# Designing an antibody Fv against a putative VrlI protein

The target, a putative VrlI protein from Enterococcus faecalis: MALEVIDFKSKKDRKVNSKKIPPLKAIEVAKRKNVSAATVTRWMKREIDPLPAKRNGGLVRIEVDDLEEWYERNFI

The starting antibody Fv, with heavy and light variable domains: VH: QVQLVQSGAEVKKPGASVKVSCKASGYTSNSPYINWVRQAPGQGLEWMGEILFDYDLTYYDEKFQGRVTMTRDTSISTAYMELSRLRSDDTAVYYCARFLRYSPNSRGYWGQGTTVTVSS VL: DIQMTQSPSFLSASVGDRVTITCRASQSISDDLAWYQQKPEKAPKRLIYKASSLQSGVPSRFSGSGSGTEFTLTISSLQPEDFATYYCQQLSIRPYTFGQGTKLEIK

The predicted pose of the binder on its target:
């Protein structure tokens, strides 16, 4: 095949007993930041600099690195 | 603004341990997480690991696994890197840093460096 | 782990020259790449984040491009203060590896 499969991170993580940071659901973000789930929804829907989130099969996932970087630039 | 200030230079003998501190000034509670990078004389930058203390997570490069411990005291906004069983090739400048993927307004993301010399 | 390979490792150039440094990742890192400048006995300074975004306070003669596995740092008109060592770093997956560096010297 002339093209490489792009799912390298997923494949590598399956082979290593690593401490990969699991992505967070919106309710988990709400719990960690001591805010309501509605507040997290508003963060994701902001017109300017929304909280980054990924969709996978209709599920919303928020990467820890994205959350903490976003929180720092918006609240610190 | 965040500034990272490291502890002073160290001279060690082979087999000893060294513990370098990194204090974040202008840093408030719950953030940030800290990376550690070293640079041997005349050599490139080498990522050592990262601590995300609020998540009880550490990541170490395999090269240092078993010899390095990264800790954090959030009450004084200070991170630590301890390297044990030192060898002469551990002689390097050790940096703490924050690495942000998206950071339009970032400044002060590297400490000033801590020189560690390991010699008999 | 993702290996980052810079080229050239060493570059000699004159003030006013246009220089190009490349960085290749062993697998796709999207645009999660930073470029750093380091002068002797100083900590690195970030020039570019997200492959092409110029860090605040960095002169506009610096630019970055690329995505996936191939990335370029360009200095459009070299100045005396630009003689330094340059590093790329991927921030896609841990460990956050660096290229081996490119030393840029005056001809």
């Amino acid at each position: 095949m002339a093209l490489e499969v792009i799912d390298f991170k997923s494949k590598k993580d399956r082979k290593v007993n690593s401490k990969k940071i699991p992505p967070l659901k919106a309710i988990e973000v709400a719990k960690r930041k001591n805010v309501s789930a509605a507040t997290v929804t508003r963060w994701m829907k902001r017109e300017i600099d929304p909280l980054p989130a990924k969709r996978n099969g209709g599920l919303v996932r928020i990467e820890v690195d994205d959350l903490e970087e976003w929180y720092e630039r918006n609240f610190i | 603004q965040v500034q990272l200030v490291q502890s002073g230079a160290e001279v060690k003998k082979p087999g000893a341990s060294v513990k370098v501190s990194c204090k974040a000034s202008g840093y408030t509670s719950n953030s940030p997480y800290i990376n550690w990078v070293r640079q041997a004389p005349g050599q490139g930058l080498e990522w050592m690991g990262e601590i995300l203390f609020d998540y009880d997570l550490t990541y170490y490069d395999e090269k240092f696994q078993g010899r390095v411990t990264m800790t954090r005291d959030t009450s004084i906004s200070t991170a630590y890197m301890e390297l044990s069983r030192l060898r002469s090739d551990d002689t390097a400048v050790y940096y703490c840093a924050r690495f942000l993927r998206y950071s339009p307004n970032s400044r002060g993301y590297w400490g000033q460096g801590t020189t560690v010399t390991v010699s008999s | 782990d993702i290996q980052m390979t810079q080229s050239p490792s060493f570059l000699s150039a004159s003030v006013g020259d246009r220089v190009t440094i490349t960085c290749r990742a062993s697998q796709s890192i999207s645009d999660d790449l930073a470029w750093y400048q380091q002068k002797p006995e100083k900590a690195p300074k970030r020039l570019i984040y997200k492959a092409s975004s110029l860090q605040s306070g960095v002169p506009s003669r610096f630019s970055g491009s690329g995505s996936g596995t191939e990335f370029t740092l360009t200095i459009s008109s070299l100045q005396p203060e630009d003689f330094a060592t340059y590093y790329c770093q991927q921030l896609s997956i841990r460990p956050y590896t660096f290229g081996q560096g490119t030393k840029l010297e005056i001809k």

The site centres on an acidic helical stretch of the target bearing D65, E68, E69 and E72, with nonpolar I21 and V64 and basic R32 and R73 also taking part. The heavy chain's three CDR loops supply most of the starting contacts. Salt bridges join heavy R98 to target E72 and light R94 to target D65.

Antibody residues are labelled heavy or light, and unlabelled residues belong to the target. Numbering runs sequentially along each chain rather than following an antibody scheme. Every structure and change in binding here is computed, not measured.

## Candidate 1

Heavy Y33H, heavy L100K and heavy R101N come together. In the starting design, the tyrosine hydrogen-bonds to D65 and rests against E68, the leucine lies against E69, and the arginine's backbone bonds to E69.

The trio greatly weakens predicted binding, so the starting design remains the current lead. No reliable pose emerges, leaving no contacts to explain the loss.

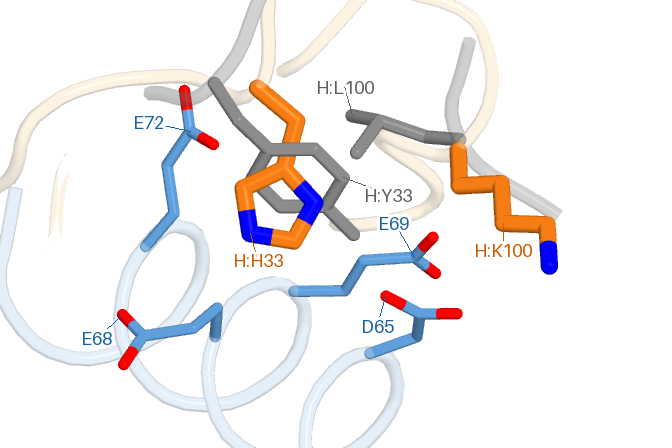
Heavy Y33H and heavy L100K are laid onto the earlier pose near target D65, E68, E69 and E72, with old side chains gray, new ones orange and target residues blue. Each close-up shows one of several predicted models, with close polar atoms joined by dashes; the description keeps to bonds found in a majority of the models.

## Candidate 2

Heavy Y27R changes a residue without a stable target contact. Heavy L100Y and heavy Y102T change residues lying against E69 and R73, respectively.

According to the structural model, the set increases binding, and it becomes the current lead. In a shifted pose, heavy R27 reaches I76, while heavy Y100 covers E69 and E72 and hydrogen-bonds to the latter. Heavy T102 bonds to E69 through both side chain and backbone, and the backbone of heavy S103 joins in. Hydroxyls and backbone amides are good partners for carboxylates, which probably explains the gain, though no substitution is tested alone.

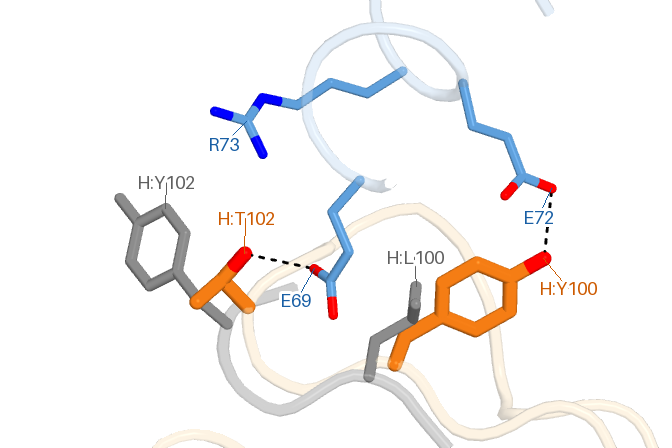
Heavy L100Y and heavy Y102T appear with target E69, E72 and R73.

## Candidate 3

The substitutions are heavy P32T, heavy T58H and heavy F99H. The proline sits against E68, the threonine has no lasting contact, and the phenylalanine grazes E69.

Think of this set as a major downgrade to predicted binding. The antibody cannot be placed with confidence. The proline and phenylalanine may help shape their loops, but the contacts cannot establish that.

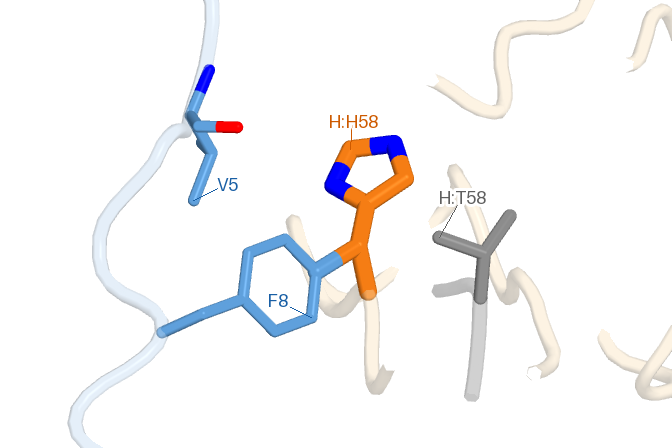
Heavy T58H is shown with target V5 and F8.

## Candidate 4

Heavy Y59N replaces a ring resting on I21, and heavy Y100D replaces the ring that engages E69 and E72.

When the pair is introduced, the modelled complex is much weaker, with no dependable pose. An aspartate facing two glutamates plausibly suffers repulsion, and asparagine offers little nonpolar surface to I21.

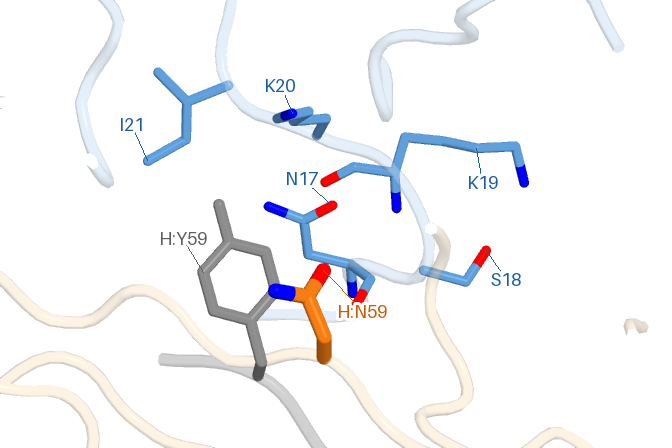
Heavy Y59N is shown with the target stretch from N17 to I21.

## Candidate 5

Heavy L57I alters a leucine touching I21, and heavy S103R alters a serine whose backbone bonds to E69.

If these go ahead, the current lead is expected to be roughly matched as a binder, so it stays. The pose moves, leaving heavy I57 brushing V16 and I21, and heavy R103 brushing R73. Elsewhere, heavy R101 gains a salt bridge to E69, heavy Y59 meets S18, and heavy N105 bonds to the backbone of I76. Gains and losses appear to cancel.

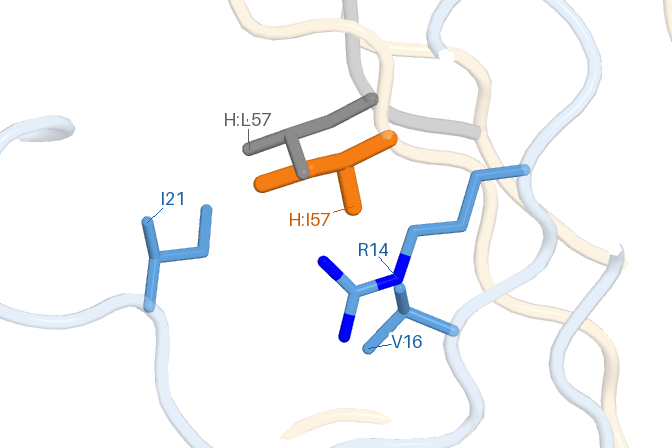
Heavy L57I appears with target R14, V16 and I21.

## Candidate 6

Heavy D54E lengthens a residue whose backbone bonds to R32. Heavy T58I makes a position without a stable contact more hydrophobic.

The pair strengthens predicted binding and is carried forward. Heavy E54 keeps the R32 bond. Heavy I58 lies against F8 and forms a backbone-to-backbone hydrogen bond with I6, while heavy S103 adds bonds to E69 and R73. Isoleucine suits extended backbones and aromatic neighbours, so engaging this target strand may be the advantage, although the two substitutions cannot be separated.

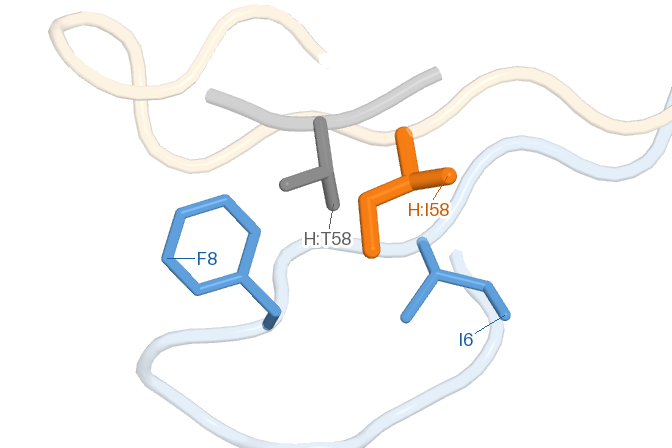
Heavy T58I is shown with target I6 and F8.

## Candidate 7

This candidate combines heavy Y33F, heavy E54G and light I93E. The tyrosine contacts D65 and E68, hydrogen-bonding to D65. The glutamate's backbone bonds to R32, and the isoleucine skims K19.

The model indicates increased binding, and this becomes the current lead. Heavy F33 gives up the hydrogen bond but nestles against V64, D65 and E68. Heavy G54 keeps the backbone bond, light E93 has no stable partner, and heavy I51 and heavy F53 lose contact with F8. Added nonpolar contact at V64, or one less carboxylate near an acidic surface, may outweigh those losses.

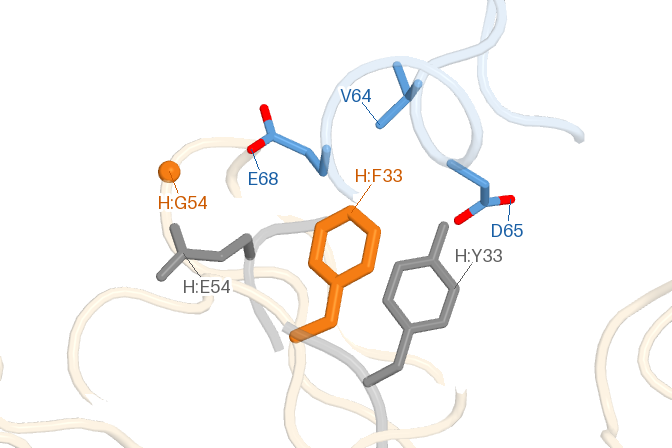
Heavy Y33F and heavy E54G appear with target V64, D65 and E68.

## Candidate 8

Heavy L52Y, heavy G54A and heavy R98K alter, respectively, a contact with I21, the backbone bond to R32 and the salt bridge to E72.

Think of them as a large downgrade to computed binding. Heavy K98 keeps its bridge, light E93 gains one to K19, and heavy Y52 touches I21, V64 and E68 while bonding to D65. However, the pose shifts: heavy A54 loses the R32 bond, heavy F33 leaves V64 and D65, and heavy S31 loses a bond to E72. The bulkier residues may displace their neighbours, so new contacts need not mean progress.

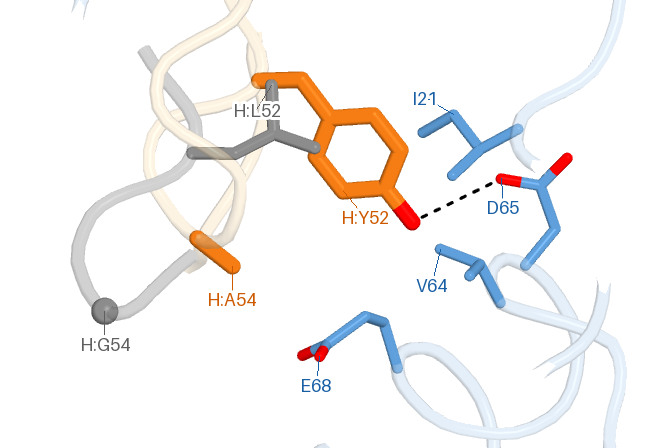
Heavy L52Y and heavy G54A appear with target I21, V64, D65 and E68.

## Candidate 9

Heavy Y55F removes the hydroxyl from a ring that lies against R32, V64 and E68 and hydrogen-bonds to E68. Heavy Y100H changes the ring over E69 and E72, and light Y96H changes one grazing D65.

With these introduced, the predicted complex is far weaker. Heavy F55 adds L24 but loses its hydrogen bond, heavy H100 still bonds to E72 with less packing, and light H96 has no stable contact. The shifted pose gains other light-chain contacts while separating heavy S31 from E72, heavy F33 from D65 and heavy L57 from I21. The lost hydroxyl at heavy position 55 may have helped align the interface.

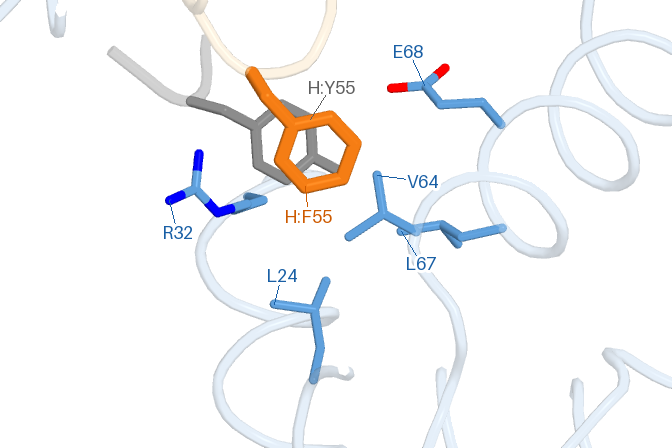
Heavy Y55F is shown with target L24, R32, V64, L67 and E68.

## Candidate 10

Heavy Y55F, at the ring bonded to E68, now accompanies heavy S31R and heavy F33L. The serine bonds to E72, and heavy F33 contacts V64, D65 and E68.

If these go ahead, the current lead is predicted to be much the better binder. Without a trustworthy pose the cause is uncertain, though altering both rings beside V64 and E68 may undermine that patch.

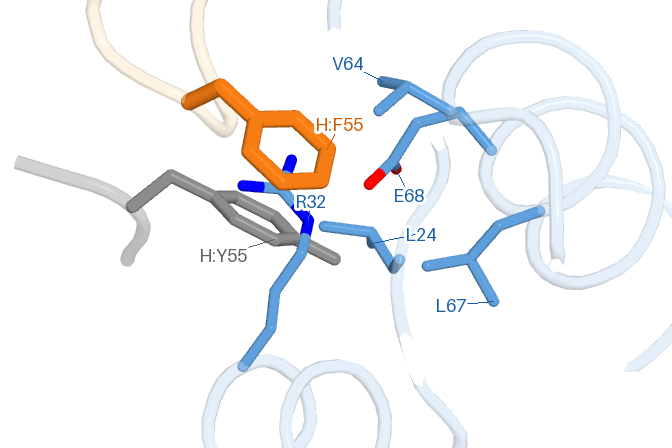
Heavy Y55F appears among target L24, R32, V64, L67 and E68.

## Candidate 11

Heavy R27K, heavy S31L and heavy Y55F change the residue touching I76 and those hydrogen-bonded to E72 and E68, respectively.

Together they sharply weaken predicted binding. In a shifted pose, heavy K27 and heavy L31 find no steady partner, and heavy F55 touches L24, R32 and V64 but leaves E68. Heavy F33 and heavy S103 also lose contacts. New bonds to D65 from heavy R101 and light Y96 apparently cannot make up for the loosened hold on the glutamates.

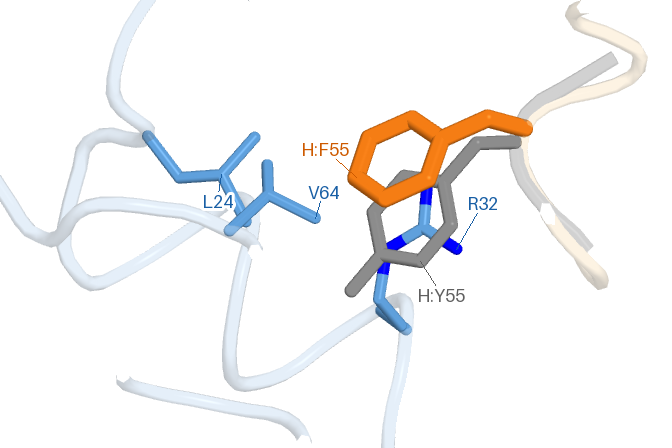
Heavy Y55F is shown with target L24, R32 and V64, the old binder laid onto the new pose.

## Candidate 12

Heavy Y55N replaces the ring against R32, V64 and E68. Heavy S103D replaces a serine bonded to E69 and R73, and light Y96I replaces a tyrosine brushing D65.

According to the structural model, binding decreases steeply, and no convincing pose is found. Likely liabilities are the missing heavy-chain ring and a new negative charge beside E69.

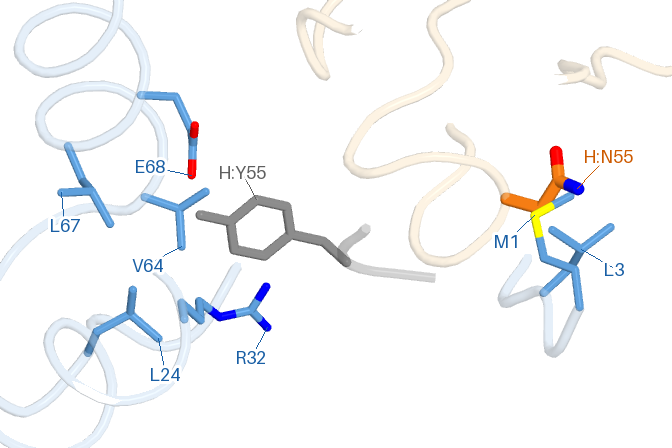
Heavy Y55N is laid onto the earlier pose, with target residues including L24, R32, V64 and E68.

## Candidate 13

Heavy S31H and heavy Y55D change the hydrogen-bond partners of E72 and E68. Light P95M changes a residue without a lasting contact.

Think of this as a severe downgrade to expected binding. The pose is unresolved, but aspartate at heavy position 55 would plausibly both give up packing and repel E68.

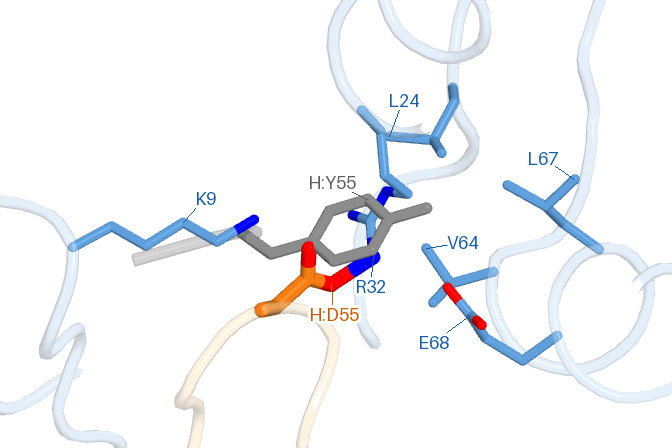
Heavy Y55D appears with target K9, L24, R32, V64, L67 and E68.

## Candidate 14

Heavy R27Y and heavy Y100L restore starting residues where arginine touches I76 and tyrosine engages E69 and E72. Heavy D56E lengthens a residue skimming L3 and E4.

When they are introduced, the computed complex is much weaker. Heavy Y27 only grazes I76, and heavy E56 grazes I6 and F8. Heavy L100 retains E69 but loses E72, while heavy S31 and heavy S103 lose hydrogen bonds. This suggests that one or both reverted positions support the wider polar network.

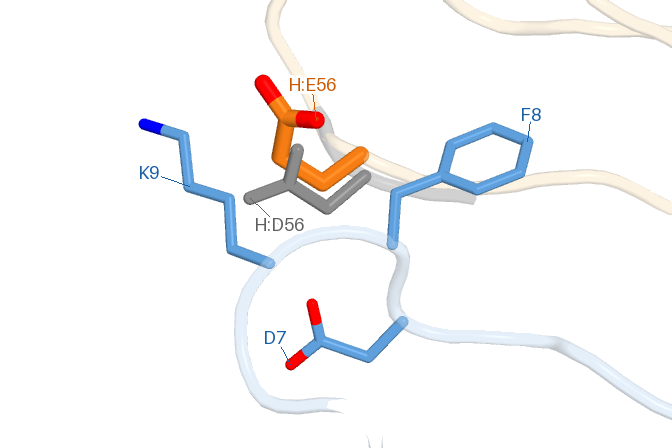
Heavy D56E is shown with target D7, F8 and K9, the old binder laid onto the new pose.

## Candidate 15

Heavy S31A, heavy D56L and heavy R101L make polar positions nonpolar. The serine bonds to E72, and the aspartate brushes L3 and E4. The arginine forms a salt bridge with D66 and a backbone bond to E69.

Should these go ahead, the current lead is predicted to remain the far better binder. No credible pose results, perhaps because E72 and D66 both lose a polar partner.

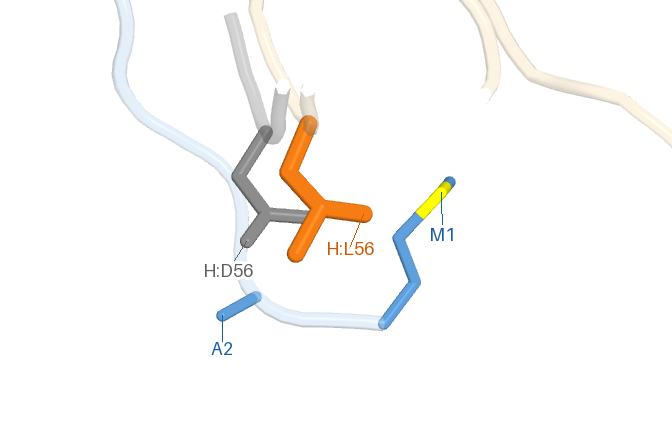
Heavy D56L is laid onto the earlier pose near target M1 and A2.

## The final design and what the target wants

The best design overall is candidate 7: VH: QVQLVQSGAEVKKPGASVKVSCKASGRTSNSPFINWVRQAPGQGLEWMGEILFGYDLIYYDEKFQGRVTMTRDTSISTAYMELSRLRSDDTAVYYCARFYRTSPNSRGYWGQGTTVTVSS VL: DIQMTQSPSFLSASVGDRVTITCRASQSISDDLAWYQQKPEKAPKRLIYKASSLQSGVPSRFSGSGSGTEFTLTISSLQPEDFATYYCQQLSERPYTFGQGTKLEIK

It carries heavy Y27R, Y33F, D54G, T58I, L100Y and Y102T, plus light I93E. Its predicted binding is far better than that of the start, with moderate confidence in the modelled interface.

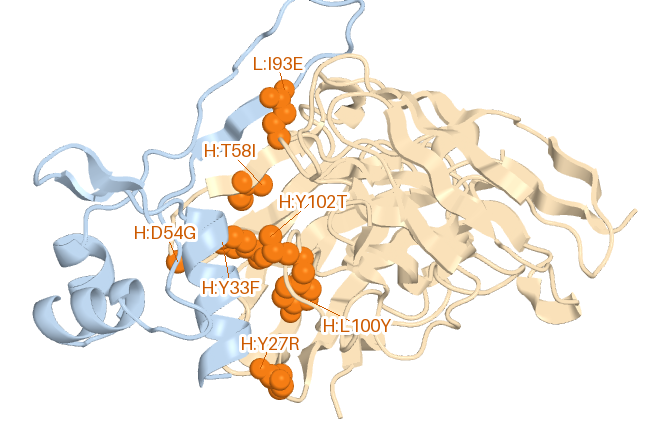
The whole final complex shows the target in pale blue, the binder in pale orange and side chains that differ from the start as orange spheres.

The predictions favor hydrogen-bond donors and well-placed positive charges along the acidic helix. Heavy S31 and heavy Y100 offer hydroxyls to E72, while the small polar heavy T102 and heavy S103 engage E69 and R73. Heavy R98, heavy R101 and light R94 pair with E72, D66 and D65, respectively.

They also favor aromatic rings beside V64 and E68: phenylalanine suffices at heavy position 33, whereas every candidate replacing heavy Y55 fares far worse. Heavy L52, heavy L57 and heavy Y59 give I21 nonpolar cover. Heavy G54 and heavy I58 bond through their backbones to R32 and I6, and heavy R27 reaches I76.

Because substitutions always come in groups, these preferences remain inferences. With that caution, the predictions argue against placing acidic side chains directly opposite the target's glutamates, stripping the acidic helix of its polar partners, or crowding heavy positions 52 and 54.